The target is the competence protein TfoX from Bacteroidota, possibly a single domain of it.

Target sequence: MEELSKLPNIGKTLAEKLVLIGIENASQLRNTGTENVFIRLKTVDKDACINMLCAIEGAILGIRWHDLEKVRKEELKAFFRMTNIS

Starting binder: MSEAEKRVVERQIERMEKEGVEEVLGDGAKNEARLKFLIKVLEAEYLKPVKKFIKKNAKELKRVLRKIAEEGKDRELALKAIEIVERVVKER

The predicted pose of the binder on its target:
Amino acid sequence: MEELSKLPNIGKTLAEKLVLIGIENASQLRNTGTENVFIRLKTVDKDACINMLCAIEGAILGIRWHDLEKVRKEELKAFFRMTNIS
Amino acid sequence: MSEAEKRVVERQIERMEKEGVEEVLGDGAKNEARLKFLIKVLEAEYLKPVKKFIKKNAKELKRVLRKIAEEGKDRELALKAIEIVERVVKER
Repeated sequence: MEELSKLPNIGKTLAEKLVLIGIENASQLRNTGTENVFIRLKTVDKDACINMLCAIEGAILGIRWHDLEKVRKEELKAFFRMTNIS
Repeated sequence: MSEAEKRVVERQIERMEKEGVEEVLGDGAKNEARLKFLIKVLEAEYLKPVKKFIKKNAKELKRVLRKIAEEGKDRELALKAIEIVERVVKER
């Protein structure tokens, strides 16, 4: 649990939610992958937002989410919209 | 559909082909977001790679989706996805 909080972009609250969905360390986070982690996260946080999705991606890459490449950020936004259809 | 949306859709069908439809869709934690995402992927059937994927994998897609529908909670979304698969298969 402490290892997750050492990653960029992951604060205490997000780390606790990741543990709830079975993601306990950086290796599990990376192996599960950004989109799949987010889908699981929606089971415990229906209001999971685009900023949280970007935070997970940056944590996996080891960078601040503001530094994500524009193309990748656009892909994450598209994915986010597809998971929230009405 | 935007180029970003196309890449997201194509990446998901590649994932399902590589890892298996059941592995991708049938993990132990069912959730609405996964089925909504699948429906958006299937609705992009006007893209040749997506249409080819649906026709090739229709039997497995329907088998997995019927199991999800039998569980009840996400029945309507699962049935909607099955309807799309069946419509695509019936087209030439």

None of these binders was made or tested, so every structure and binding effect here is a computed prediction.

Round 1 changed the binder's glutamate 5 to phenylalanine and lysine 30 to arginine. Glu5, in helix 1, formed a salt bridge with target Arg81 and lay against target Met82, while Lys30, in a loop, had no lasting contact. Predicted binding was about the same, and the starting binder remained the working design. Phe5 kept the Met82 contact without the salt bridge, suggesting that this charge pair was dispensable. Arg30 stayed clear of the target.

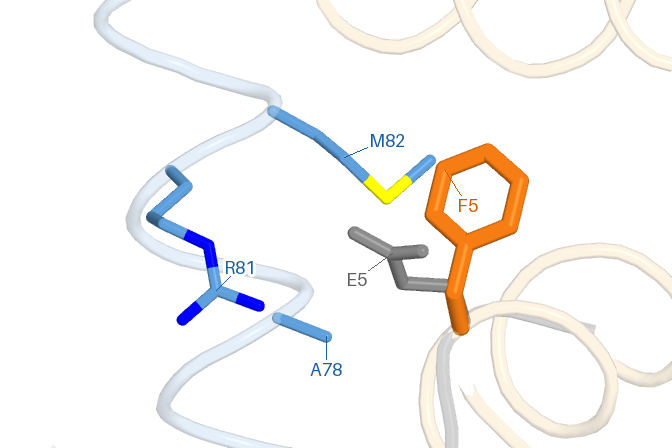
Glutamate 5 to phenylalanine near target Ala78, Arg81 and Met82, with the old side chain gray, the new one orange and target residues blue. Here and below, any dashes link polar atoms that lie close in one sampled model; the discussion ignores those that don't recur across predictions.

Round 2 substituted lysine 40 to histidine and lysine 59 to arginine. Lys40, in helix 3, touched target Met82 and Ile85; Lys59, in helix 4, was outside the interface. The predicted effect was positive, and both substitutions entered the working design. His40 kept those neighbours and added a hydrogen bond to the Met82 backbone. That bond may explain the gain, although Arg59, still without target contacts, was not assessed separately.

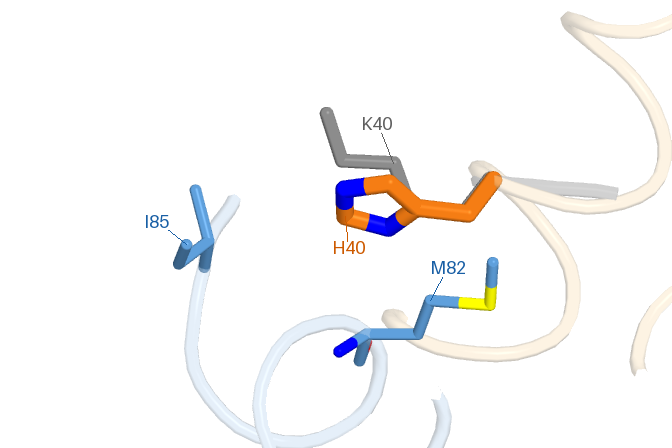
Lysine 40 to histidine beside target Met82 and Ile85.

In round 3, glutamate 5 to lysine came with alanine 33 to glutamate. Glu5 paired with target Arg81, and Ala33, in helix 3, rested against target Lys42 and Thr83. The modelled interface deteriorated, so neither was kept. Lys5 retained only Met82, while Glu33 formed no salt bridge with Lys42, and the binder's His40 lost its hydrogen bond. Repulsion from Arg81 or crowding at position 33 could have been responsible.

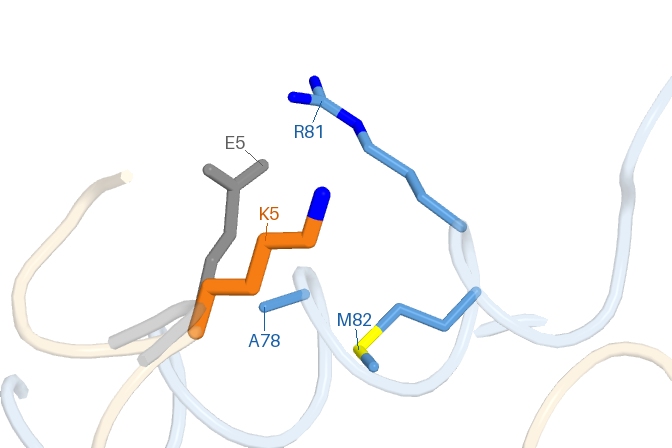
Glutamate 5 to lysine near target Ala78, Arg81 and Met82.

Round 4 changed asparagine 31 to arginine and phenylalanine 37 to tyrosine. Asn31, in a loop, hydrogen-bonded to the backbone of target Ile39 and touched target Thr43. Phe37, in helix 3, lay against target Phe79 and Met82. A large predicted loss followed, and the pair was dropped. The binder could not be placed reliably, so no new contacts could be read. Arginine may have been too long, or tyrosine's hydroxyl unwelcome among nonpolar neighbours.

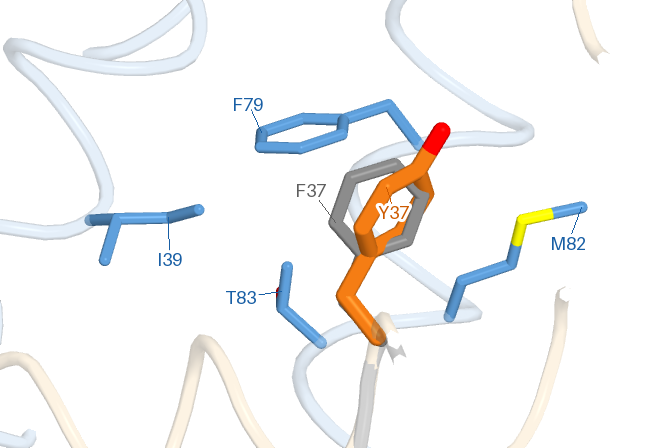
Phenylalanine 37 to tyrosine, laid onto the earlier design's pose, with target Ile39, Phe79, Met82 and Thr83.

Round 5 made one substitution, histidine 40 to serine, removing a ring that touched target Met82 and Ile85. Predicted binding was much stronger, and this became the working design. Ser40 preserved the hydrogen bond to the Met82 backbone but left Ile85, which the binder's Lys36 now touched and hydrogen-bonded to. The binder's Val8 also regained contact with Met82. A small polar side chain probably supplied the bond while letting its neighbours settle closer.

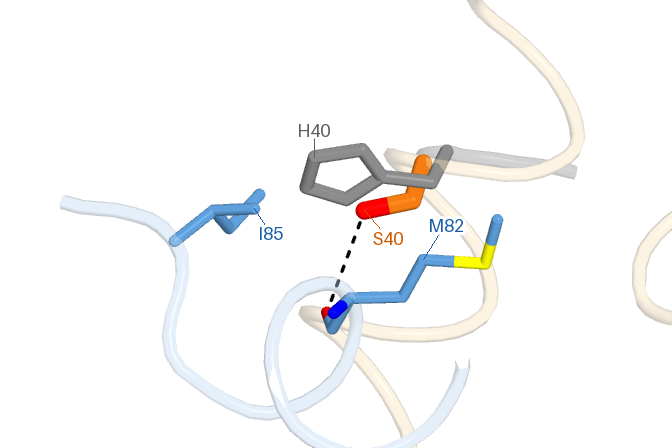
Histidine 40 to serine beside target Met82 and Ile85.

Round 6 tried valine 9 to isoleucine, where helix 1 met target Met82. The predicted effect was neutral, and valine stayed. Ile9 made the same contact, so its extra carbon apparently found nothing useful to fill.

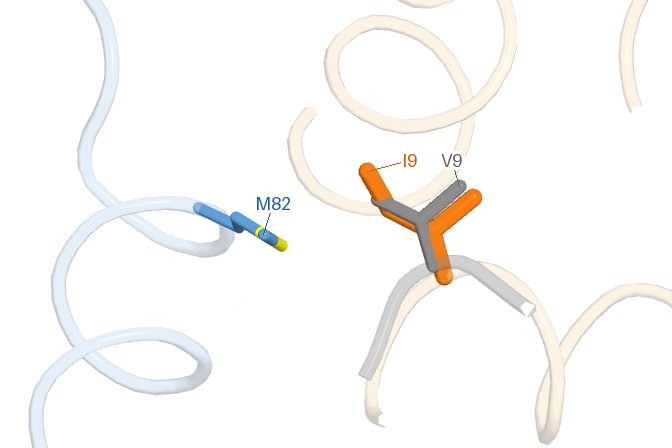
Valine 9 to isoleucine next to target Met82.

Round 7 combined valine 8 to isoleucine with lysine 36 to arginine. Val8, in helix 1, sat against target Glu75, Phe79 and Met82. Lys36, in helix 3, ran along target Thr83, Asn84 and Ile85, hydrogen-bonding to the Ile85 backbone. The pair was predicted to weaken binding and was set aside. Both new residues kept the old contacts, though the binder's Phe37 lost target Thr83. The contacts offered little explanation for the result.

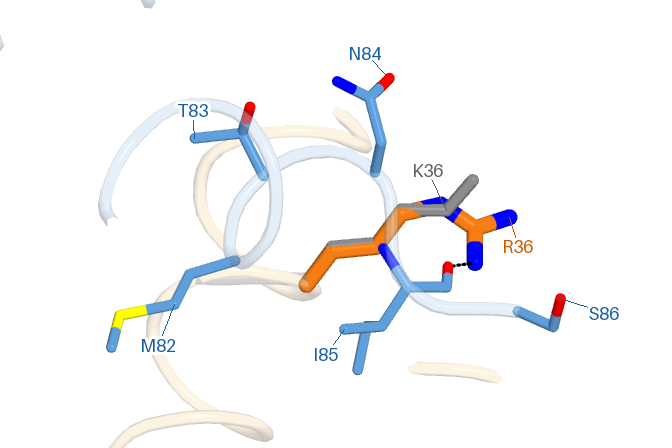
Lysine 36 to arginine alongside target Met82, Thr83, Asn84, Ile85 and Ser86.

Round 8 changed arginine 11 to lysine and phenylalanine 37 to histidine. Arg11, in helix 1, formed a salt bridge with target Glu75 despite the nearby positive charge of target Arg72. Phe37 touched target Phe79, Met82 and Thr83. The predicted effect was negative, leaving the working design unchanged. Lys11 reproduced arginine's interactions, whereas His37 no longer reached Thr83. A smaller, more polar ring may have suited this hydrophobic patch less well, though the two substitutions were not separated.

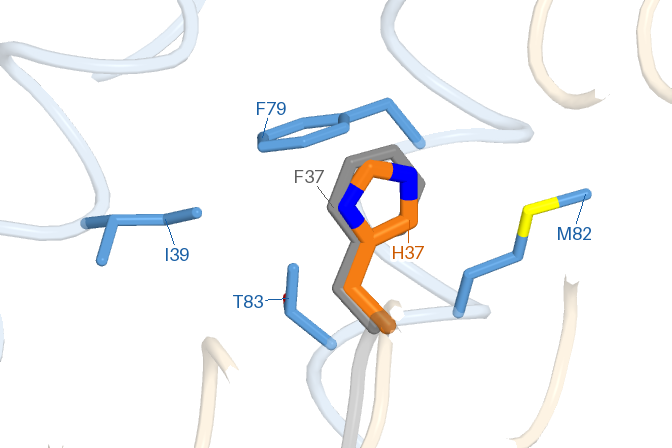
Phenylalanine 37 to histidine among target Ile39, Phe79, Met82 and Thr83.

Round 9 brought phenylalanine 37 to tyrosine together with serine 40 to tyrosine. Both old residues touched target Met82 and hydrogen-bonded to its backbone, Phe37 through its own main chain. Predicted binding was far weaker, and both were discarded. As in round 4, which also included Tyr37, no dependable binding arrangement emerged. That cast suspicion on the hydroxyl, but a bulky ring at position 40 could also have done the damage.

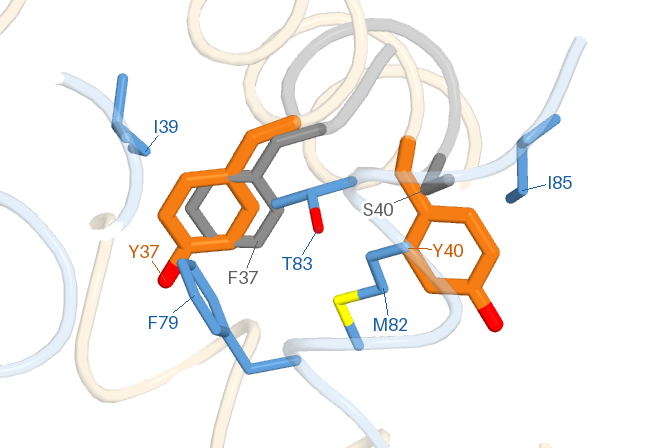
Phenylalanine 37 to tyrosine and serine 40 to tyrosine, with target Ile39, Phe79, Met82, Thr83 and Ile85.

Round 10 revisited glutamate 5 to phenylalanine, now with asparagine 31 to aspartate. Glu5 contacted target Ala78, Arg81 and Met82; Asn31 contacted target Ile39 and Thr43. The result was a predicted loss, and neither was retained. Phe5 touched only Met82, and Asp31 lost both Thr43 and the hydrogen bond to the Ile39 backbone. Since Phe5 had been tolerated earlier, aspartate was the likelier cause: unlike asparagine, its side chain cannot donate a hydrogen bond to a backbone carbonyl.

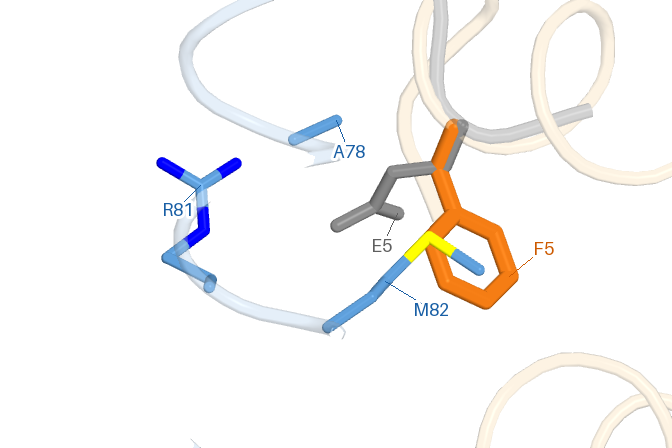
Glutamate 5 to phenylalanine near target Ala78, Arg81 and Met82.

Round 11 substituted asparagine 31 to glutamate and lysine 36 to isoleucine. The old residues hydrogen-bonded to the target backbone at Ile39 and Ile85, respectively. The modelled interface deteriorated sharply, and the pair was rejected. Glu31 only grazed target Ile39 and Arg40, and Ile36 just brushed target Phe79 and Met82. Neither side chain could donate a hydrogen bond, which plausibly loosened both anchors.

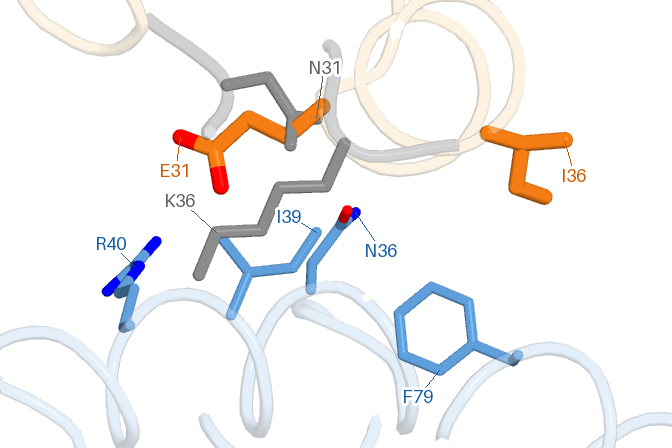
Lysine 36 to isoleucine and asparagine 31 to glutamate, with the old binder laid onto the new pose near target Asn36, Ile39, Arg40 and Phe79.

Round 12 paired arginine 11 to glycine with serine 40 to glutamate. Arg11 had bridged to target Glu75, and Ser40 had bonded to the backbone of target Met82. The predicted effect was strongly negative, so the working design stood. Gly11 made no lasting contact, and Glu40 touched target Met82 and Ile85 without the hydrogen bond. Either loss could have mattered, as could glycine's tendency to destabilize helices.

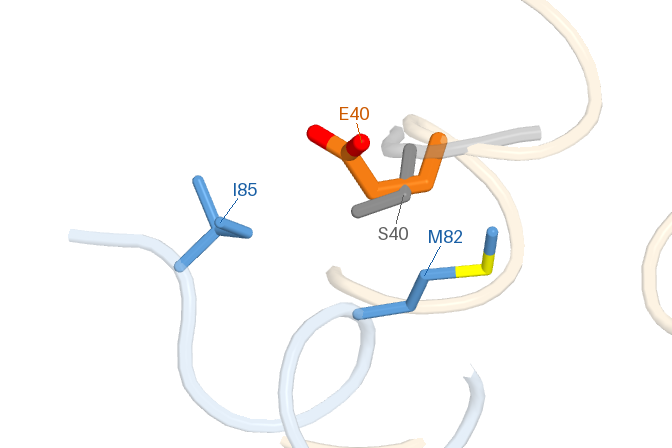
Serine 40 to glutamate beside target Met82 and Ile85.

Round 13 changed glutamate 5 to glutamine and aspartate 74 to asparagine. Glu5 lay against target Ala78 and Met82 and paired with target Arg81; the binder's Asp74, in a loop, was away from the interface. The modelled interface improved, and both joined the working design. Gln5 kept Ala78 and Met82 without the salt bridge, while Asn74 touched nothing on the target. The binder's Arg34 gained a hydrogen bond to target Asn36, and its Phe37 reached target Ile39. These shifts may have helped, but neither substitution could be credited alone.

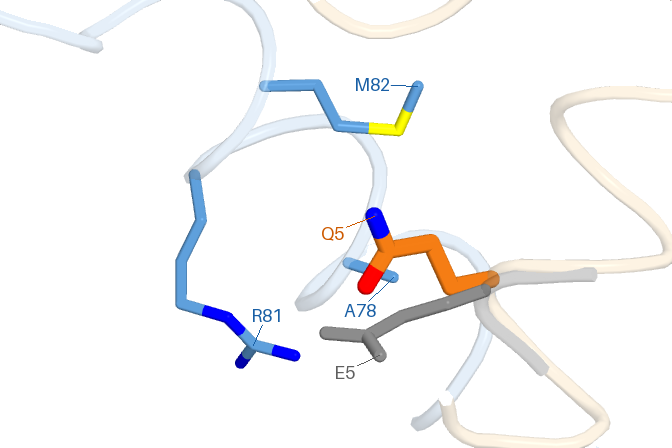
Glutamate 5 to glutamine near target Ala78, Arg81 and Met82.

Round 14 tried arginine 7 to methionine and alanine 33 to leucine. Arg7, in helix 1, formed a salt bridge with target Glu75, and Ala33 touched target Lys42. Together they were predicted to weaken binding greatly, and neither was adopted. Met7 scarcely reached Glu75, Leu33 met both Lys42 and target Thr83, and the binder's Gln5 lost its contacts. The missing charge pair or the added bulk may have unseated helix 1.

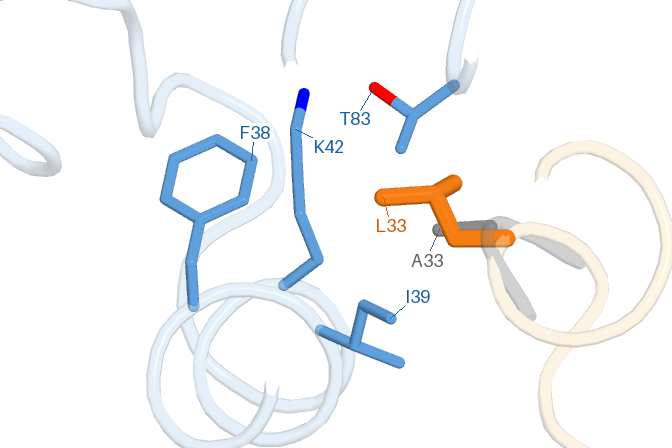
Alanine 33 to leucine among target Phe38, Ile39, Lys42 and Thr83.

Round 15 changed only alanine 33 to lysine, next to target Lys42. Predicted binding fell steeply, and alanine stayed. The complex could not be modelled with confidence. Charge repulsion may have contributed, but glutamate and leucine here had also accompanied losses, making limited space the more consistent explanation.

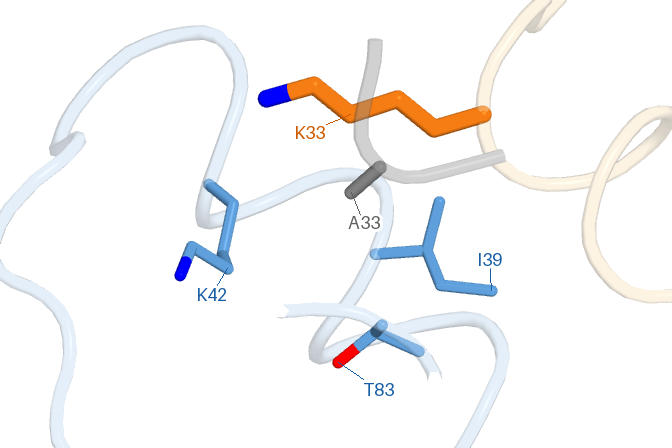
Alanine 33 to lysine near target Ile39, Lys42 and Thr83.

Round 16 substituted alanine 4 to leucine and valine 41 to phenylalanine. Ala4, in helix 1, rested against target Glu74 and Glu75, while Val41 in helix 3 only skimmed target Met82. The predicted loss was large, and both were abandoned. Leu4 kept only Glu74, Phe41 remained marginal, and the binder's Gln5 again lost its contacts. Leucine may have wedged helix 1 away, or phenylalanine may have disturbed the binder's own packing.

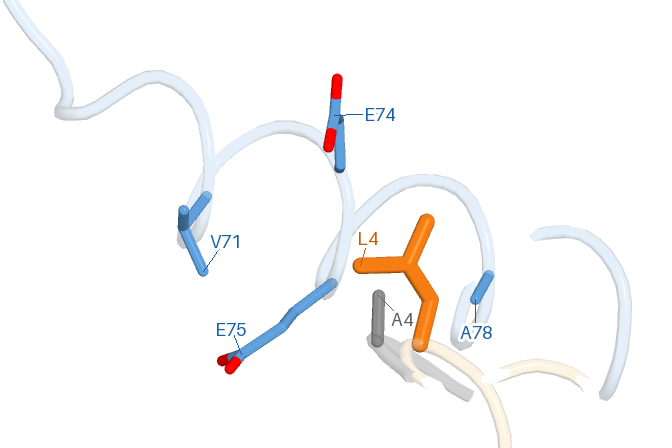
Alanine 4 to leucine near target Val71, Glu74, Glu75 and Ala78.

The best design overall came from round 13. It carried Gln5, Ser40, Arg59 and Asn74, with a confidently modelled interface and far stronger predicted binding than the start.

Final binder: MSEAQKRVVERQIERMEKEGVEEVLGDGAKNEARLKFLISVLEAEYLKPVKKFIKKNARELKRVLRKIAEEGKNRELALKAIEIVERVVKER

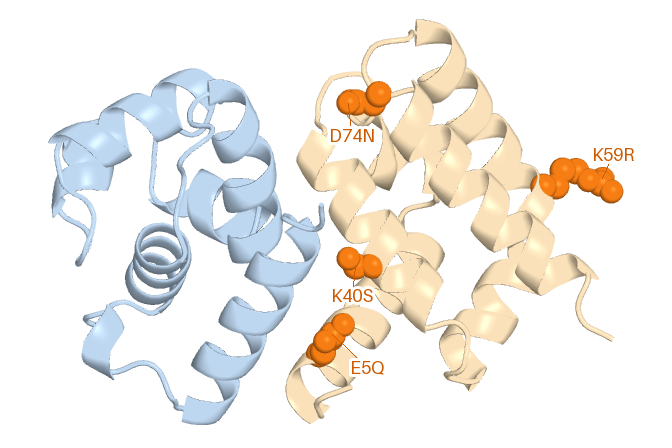
The final complex, with the target pale blue, the binder pale orange and side chains differing from the start as orange spheres.

Against this target, the predictions favor nonpolar contact around its Phe79 and Met82, supplied by the binder's Val8 and Phe37. They favor hydrogen-bond donors facing the target backbone: binder Asn31 at Ile39, Lys36 at Ile85 and Ser40 at Met82. Binder Arg7 and Arg11 provide positive partners for target Glu75, while position 5 can be neutral, with no salt bridge to target Arg81.

The clearest predicted preferences, each shown by a lone substitution, are for serine over histidine at binder position 40 and alanine over lysine at 33. Combined substitutions argue more tentatively against bulk at binder positions 4, 33 and 40, polar rings at 37, acidic residues at 31 and 40, and removing the positive charge at 7, 11 or 36.